The target is a YolD-like family protein from Paenibacillus.

Target sequence: MKSSANRENEKLAKVLSEALQDQKFIILKIYDENGDRQITGLITQIDQEFRRLKVSHEDGIDWIPLDDLLSAEIAINYTESFN

Starting nanobody, numbered sequentially along the chain: QVQLQESGGGLVQAGGSLRLSCAASGGTGLIFAMAWFRQAPGKAREFAAGIRWAGGTTDYEDSVKGRFTISRDNAKNTMYLQMNSLKPEDTAVYYCAALNILRRVASLRGPEYDYWGKGTQVTVSS

Backbone model:
Amino acid sequence: MKSSANRENEKLAKVLSEALQDQKFIILKIYDENGDRQITGLITQIDQEFRRLKVSHEDGIDWIPLDDLLSAEIAINYTESFN
Amino acid sequence: QVQLQESGGGLVQAGGSLRLSCAASGGTGLIFAMAWFRQAPGKAREFAAGIRWAGGTTDYEDSVKGRFTISRDNAKNTMYLQMNSLKPEDTAVYYCAALNILRRVASLRGPEYDYWGKGTQVTVSS
């Protein structure tokens, strides 16, 4: 029987895989000591060695450590807005 | 999801060699590590060898050290197990397994792996 943490990681992995393969906009919630951040953008690369996501968004490009990633979901409304 | 397909199993005489392959597809950018497990008749499935996908760091069960070599080809999304100096004790079903990149693990042999192949039979005759 898989643990609750493993189940949550599997769900997150599926969302990230879909966003990367299909080039869909994604909403990421990211841990920060001064308050959680939210970024909407496109995942352009996953760095497996350093376990980071390269995300292109309206303010530029950021590398997001996977250890800081709190949640991810496909941005259906933003897909339509960004044409 | 990540899908794993083993090949290369078969019948070989003691002292011989085999090379197993495991092809990964579907979301392979999310693989942190891959490993070979084996299950001999009447025994529990056990870790044989593992490899971190990006950095290539390996780990081996003591009984296969020096005889088995795990490797990967990132361009083909394929892991290999070169098995030399095979013994009848190596007879088992060999399974390919993978860990997703979201797992935080201290070692390659301790965790419960996320994705599994169907296995390939290796039989070593005396």

All structures and binding outcomes here were predicted by a model, and none was measured.

Trial 1 made D114E and Y115K in the binder's CDR3. The starting design, the first incumbent, had no reliable pose, so neither old residue had known contacts. The variant scored below it. Lengthening an acid and trading an aromatic ring for a positive charge left the pose uncertain, and the edits were dropped.

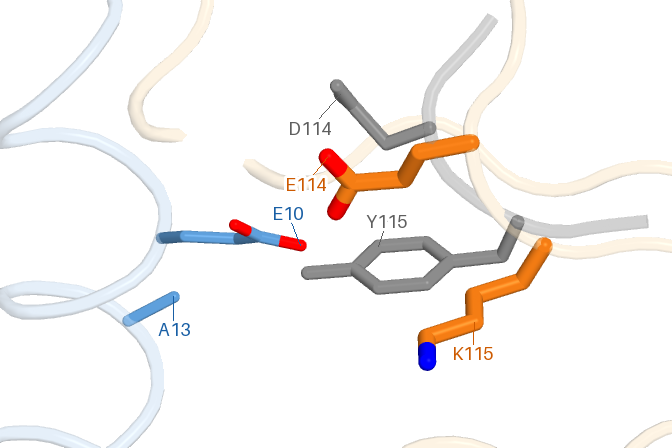
D114E and Y115K with target E10 and A13, showing old side chains in gray, new ones in orange and target residues in blue. Dashes in these pictures mark polar contacts in a single prediction; the discussion ignores those that don't recur across predictions.

Trial 2 paired T28V in CDR1 with I101F in CDR3, again at positions with no known partners. By the model, this variant was less likely to bind. Removing a hydroxyl and adding a ring produced no dependable interface from which to read a cause.

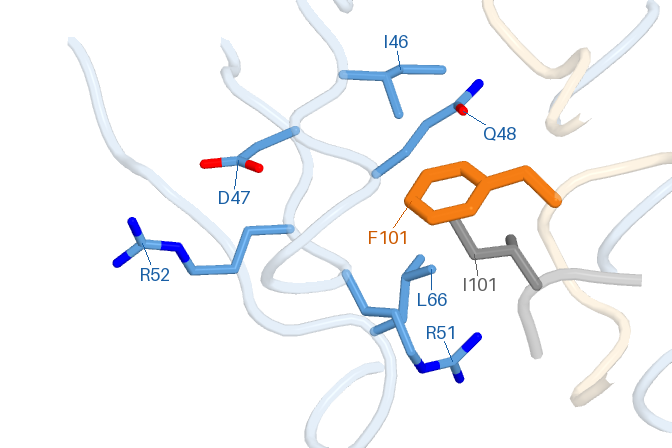
I101F with target I46, Q48, R51 and L66.

Trial 3 tried W53Y and A54N in CDR2, whose contacts were also unknown. The result scored level with the incumbent. Both edits offered new hydrogen-bonding options, but the binder's placement remained unsettled and the starting design stayed.

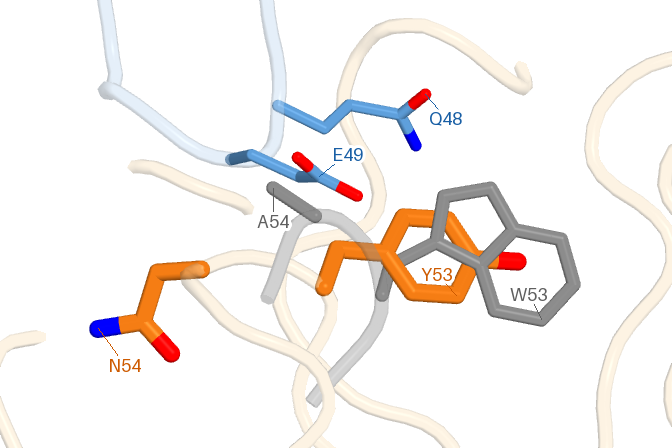
W53Y and A54N with target Q48 and E49, the old binder overlaid on the new pose.

Trial 4 shortened two CDR3 side chains with I101V and R103G, neither with an established partner. It scored below the incumbent. With the pose still uncertain, no contact could account for the decline.

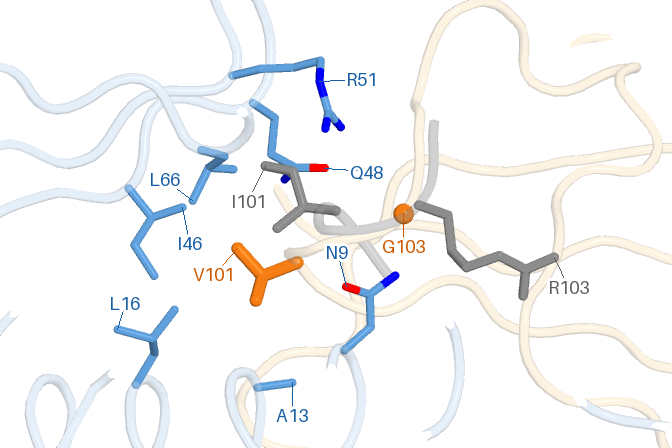
I101V and R103G with target residues including N9, A13, Q48, R51 and L66.

Trial 5 combined A54S in CDR2 with I101L and R104K in CDR3, replacing residues that had no assignable contacts. The variant scored above the incumbent and took its place. A credible pose now appeared. Binder S54 lay against target Q48 and E49, while L101 nestled against target Q48, R51 and L66 and hydrogen-bonded to R51 through its backbone. Binder K104 formed a salt bridge with target D67. All three edits preserved much of the old chemistry, so a better fit of shape is a plausible explanation, though none could be credited individually.

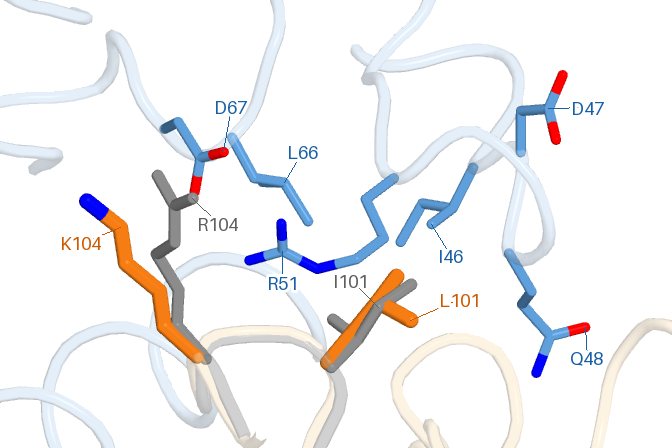
I101L and R104K with target residues including Q48, R51, L66 and D67.

Trial 6 introduced L102R and D114N in CDR3. Binder L102 had rested on target N9, L12, A13 and L66, and D114 had sat near the like charge of target E10. The model judged the variant far less likely to bind, and the pose became unreliable. Pushing a charged arginine into a largely nonpolar patch probably outweighed any relief from neutralizing D114, although the edits were not separated.

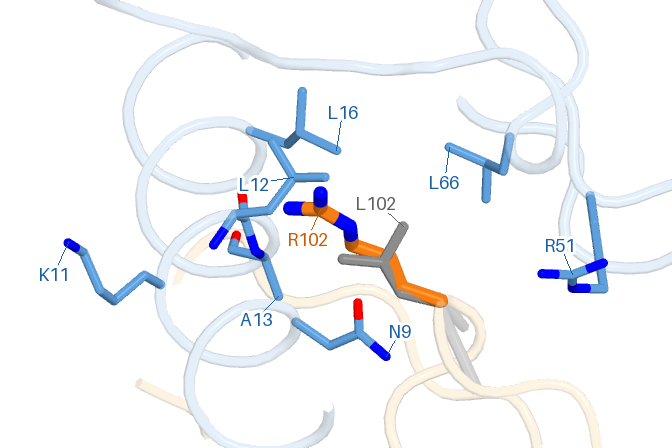
L102R with target residues including N9, L12, A13 and L66, the variant overlaid on the earlier pose.

Trial 7 tested W53F alone, where the binder's CDR2 tryptophan had only grazed target Q48. This scored below the incumbent. The pose was no longer dependable, which so faint a contact did not explain.

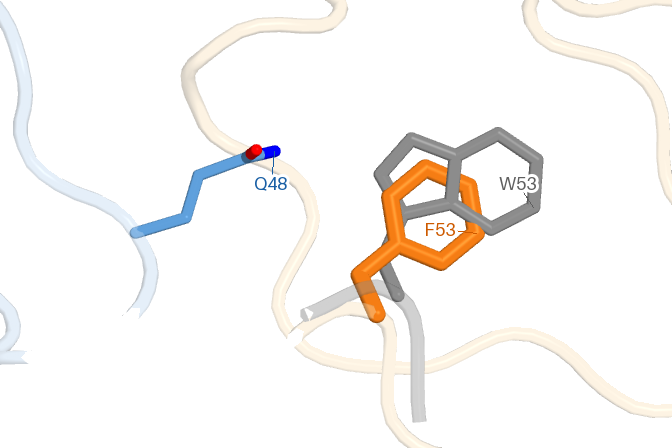
W53F with target Q48.

Trial 8 made E112D and Y113A in CDR3. Binder E112 had leaned on target M1 and K2, while Y113 had no consistent partner. Binding was less likely, by the model, and the placement became uncertain. The shorter acid may have fallen short of the target's N-terminus, or the tyrosine may have been supporting the binder's own loop.

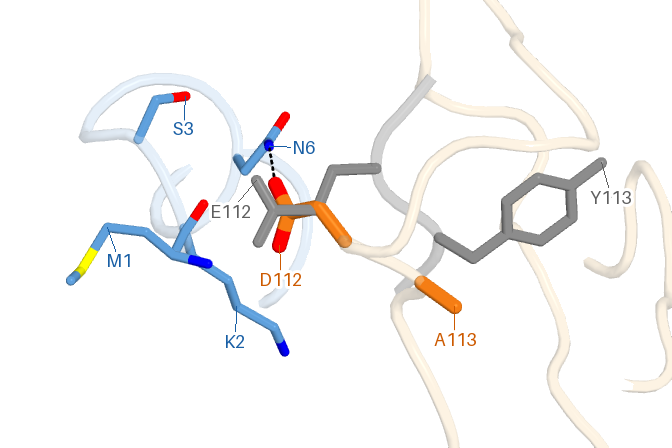
E112D and Y113A with target M1, K2, S3 and N6.

Trial 9 replaced two glycines, with G29K in CDR1 and G56S in CDR2. Binder G29 had brushed target I46 and Q48, and G56 had made no lasting contact. The pair scored above the incumbent, and both were carried forward. Binder K29 now lay across target L20 and I46, with a backbone hydrogen bond to Q48. S56 remained unengaged, while binder D114 settled against target E10. Lysine's long hydrocarbon stem can cover nonpolar residues while its charge stays in water, which may explain the gain, but G29K was not tested alone.

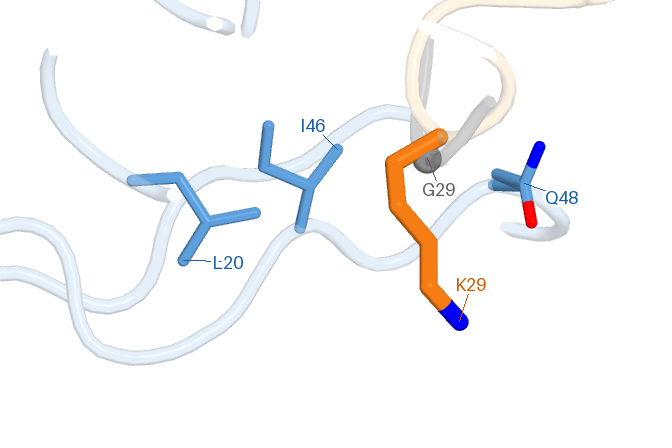
G29K with target L20, I46 and Q48.

Trial 10 brought R103F and D114T to CDR3. Binder R103 had pressed against target N6 and hydrogen-bonded to it. D114 had touched target E10, despite their shared charge, and made a backbone hydrogen bond to target K2. The variant scored below the incumbent. F103 lay on target N6 and N9 without the hydrogen bond, and T114 only skimmed K2. Elsewhere, binder L101 lost its packing on target R51, L102 left target L66, and E112 lost a hydrogen bond to the K2 backbone. Losing polar anchors may have loosened the whole loop.

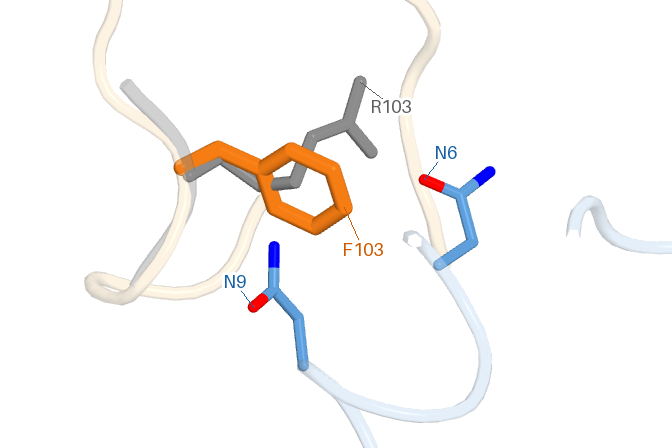
R103F with target N6 and N9.

Trial 11 was the single CDR3 edit K104Y, replacing a lysine that rested against target D67. By the model, the change made binding less likely. Y104 lay on target R51 instead, while binder E112 lost hold of target K2 and D114 its packing on target E10. Tyrosine could not offer D67 a complementary charge, and its bulk may have shifted the loop.

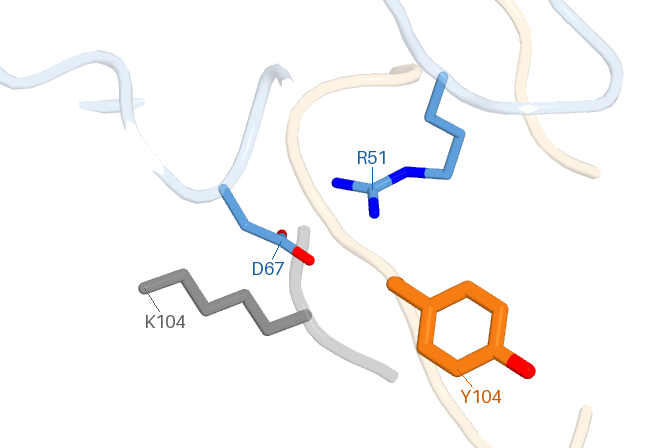
K104Y with target R51 and D67.

Trial 12 coupled K104Y with L102S. Binder K104 had met target D67, and L102 had covered target N9, L12, A13, L16 and L66. This variant scored far below the incumbent and had no trustworthy pose. Since K104Y alone had cost less and preserved a pose, the extra damage pointed to L102S. A small polar serine probably left the hydrophobic patch unfilled.

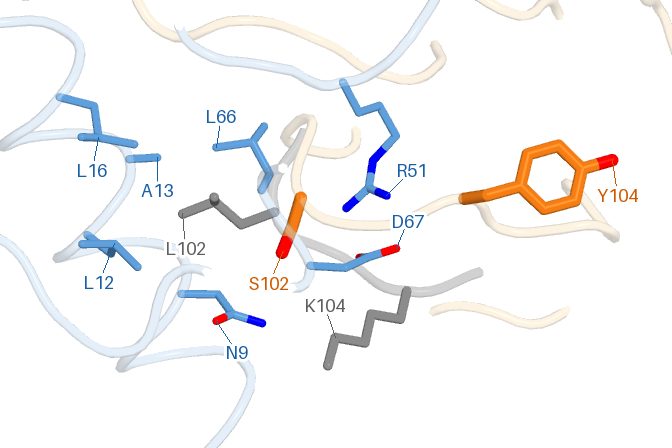
L102S and K104Y with target residues including L12, A13, L16, L66 and D67, the variant overlaid on the earlier pose.

Trial 13 turned to CDR1 with L30Y. The binder's leucine had sat against target A13, S17 and I46. The variant was far less likely to bind, by the model, and could not be placed reliably. This spot between a helix and a strand seemed to suit a compact aliphatic side chain better than a long, rigid ring with a polar tip.

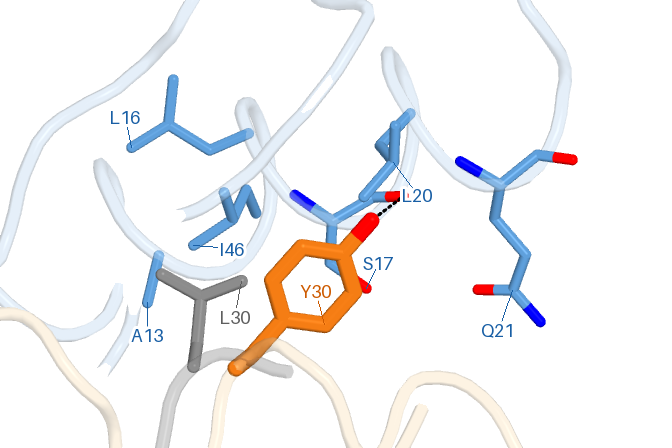
L30Y with target residues including A13, L16, S17 and I46.

Trial 14 tried K104M, again changing the binder lysine beside target D67. It scored far below the incumbent, and confidence in the pose was lost. Methionine is close to lysine in size and flexibility but uncharged. Together with the tyrosine result, this suggested that the positive charge near D67 mattered.

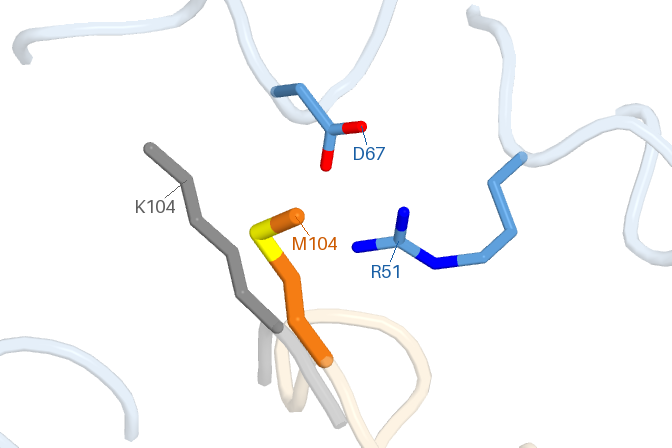
K104M with target R51 and D67.

Trial 15 removed a CDR1 side chain with F32G. The binder's phenylalanine had leaned on target R51. The model found the variant more likely to bind, and it became the incumbent. G32 had no persistent target contact, so no new interaction explained the gain. The ring may have crowded the site, or glycine may have let the loop settle more comfortably.

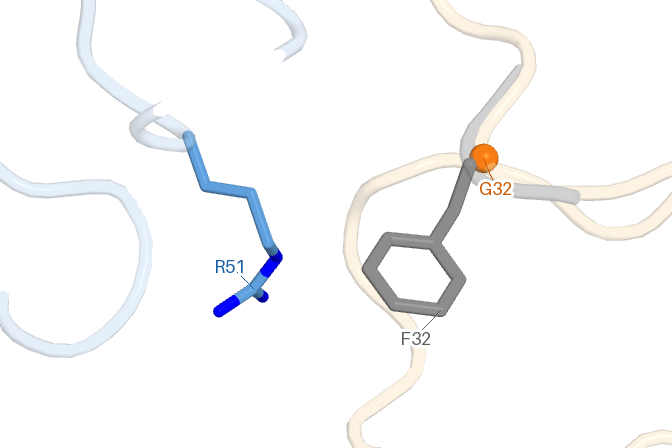
F32G with target R51.

Trial 16 made L102Y, R103P and D114S in CDR3. Binder L102 had contacted target N9, L12, A13 and L66, R103 had hydrogen-bonded to target N6, and D114 had touched target E10. The combination scored far below the incumbent and left no reliable pose. Tyrosine may have overfilled the leucine's site, and proline both removed a hydrogen-bond donor and constrained the backbone. The blame could not be divided among the three edits.

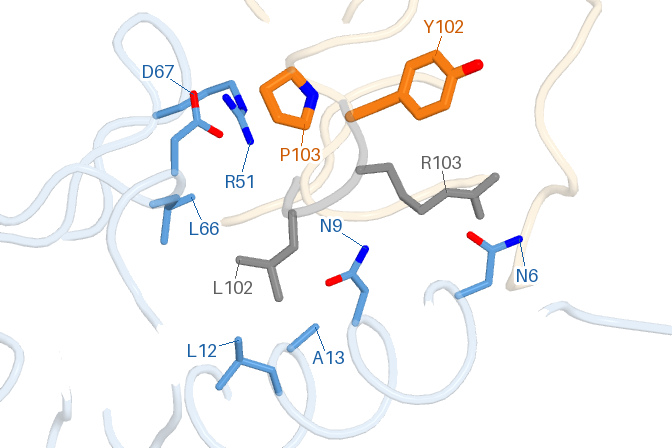
L102Y and R103P with target residues including N6, N9, L12, A13 and L66, the variant overlaid on the earlier pose.

Trial 17 joined W53F in CDR2 with Y115W in CDR3. Binder W53 had made only glancing contact with target Q48, as had Y115 with target A13. The variant scored above the incumbent and replaced it. F53 sat more fully on Q48, while W115 had no regular partner. Binder S54 traded its packing on target E49 for a hydrogen bond to that residue's backbone and contact with target R51. Binder N100 left target A13 and hydrogen-bonded to the backbone of target N9, and E112 lost its packing on target K2. The new hydrogen bonds may explain the gain. Because W53F alone had scored below an earlier incumbent, any benefit from it probably depended on Y115W or the edits kept in between.

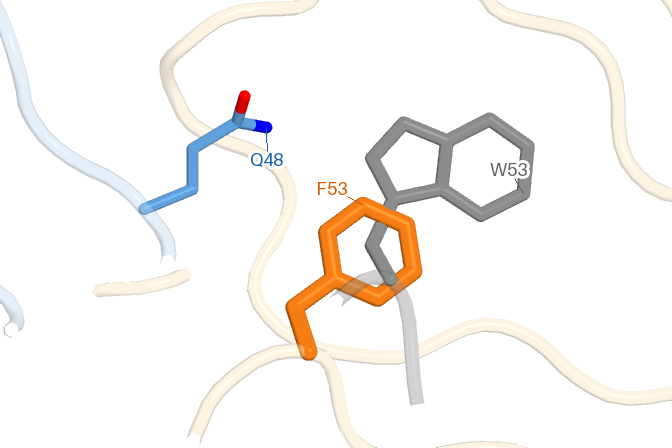
W53F with target Q48.

Trial 18 combined F53Y and S54V in CDR2 with R103Y in CDR3. Binder F53 had rested on target Q48, S54 had bonded to the target's E49 backbone and touched R51, and R103 had only brushed target N6, N9 and R51. Binding became far less likely, by the model. Y53 kept the Q48 contact and Y103 lay on N6 and N9, but V54 retained only R51. Binder N100 gave up its bond to target N9 and returned to A13, while L102 gained a backbone hydrogen bond to target R51. The added contacts apparently did not compensate for the hydrogen bonds lost at positions 54 and 100.

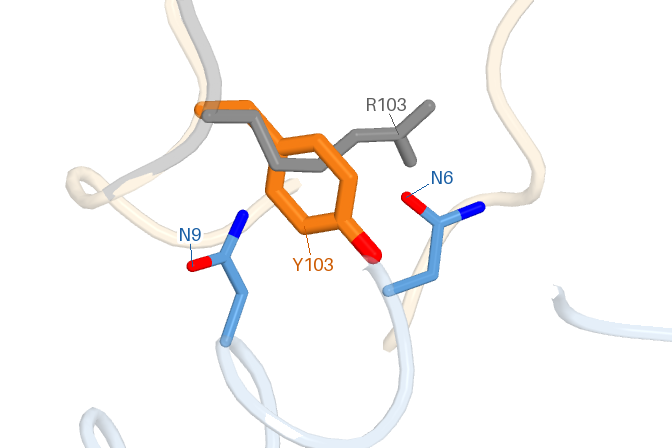
R103Y with target N6 and N9.

Trial 19 tested S54I alone, replacing the binder serine that touched target R51 and bonded to the backbone of target E49. It scored far below the incumbent. I54 lay against E49 without the hydrogen bond, although binder L102 again gained a backbone bond to target R51. Like valine, isoleucine is branched and lacks a hydroxyl, so this position appeared to need a small polar side chain.

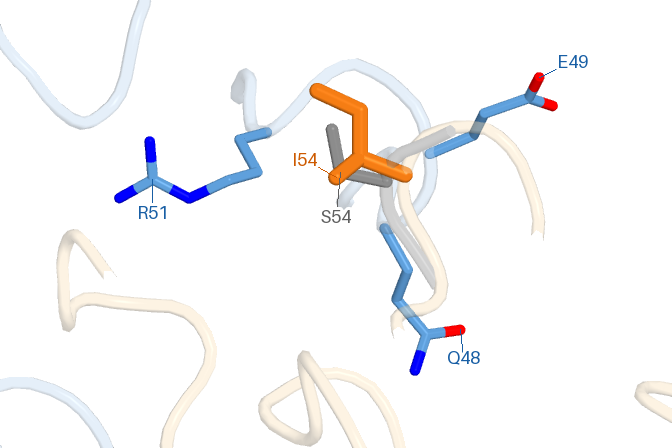
S54I with target Q48, E49 and R51.

The best design was the incumbent from trial 17, carrying G29K, F32G, W53F, A54S, G56S, I101L, R104K and Y115W. It scored far above the starting nanobody and had a confidently predicted interface.

Final sequence: QVQLQESGGGLVQAGGSLRLSCAASGGTKLIGAMAWFRQAPGKAREFAAGIRFSGSTTDYEDSVKGRFTISRDNAKNTMYLQMNSLKPEDTAVYYCAALNLLRKVASLRGPEYDWWGKGTQVTVSS

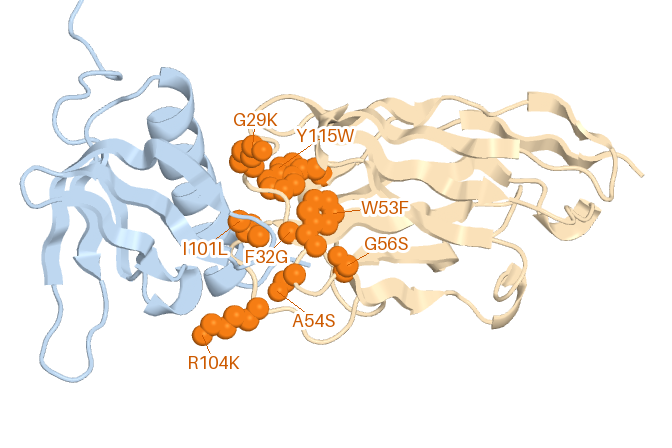
The final complex, with the target in pale blue, the binder in pale orange and side chains that differ from the start as orange spheres.

Against this target, the predictions favor aliphatic side chains over the nonpolar helical surface. Binder L102 covered target N9, L12, A13, L16 and L66, L30 covered A13, L16 and S17, and L101 sat against Q48, R51 and L66. Binder K29 extended this coverage to target L20 and I46.

Around that core, the predictions favor well-placed polar groups: a lysine at binder position 104 beside target D67, and a serine at 54 reaching the backbone of target E49. Binder T28 and I31 made backbone hydrogen bonds to target Q48, L101 made one to R51, and N100 bonded to the backbone of target N9. Glycine was preferred to phenylalanine at binder position 32, while phenylalanine at 53 was supported only in combination.

The predictions argue against tyrosine at binder position 30, an uncharged residue at 104, branched hydrophobic residues at 54 and, on evidence from combined edits, charged, small polar or aromatic replacements at 102. Binder D114 remained near the like charge of target E10, but no variant that changed it scored above its incumbent. Each also carried other edits, so the value of relieving that repulsion remained unknown.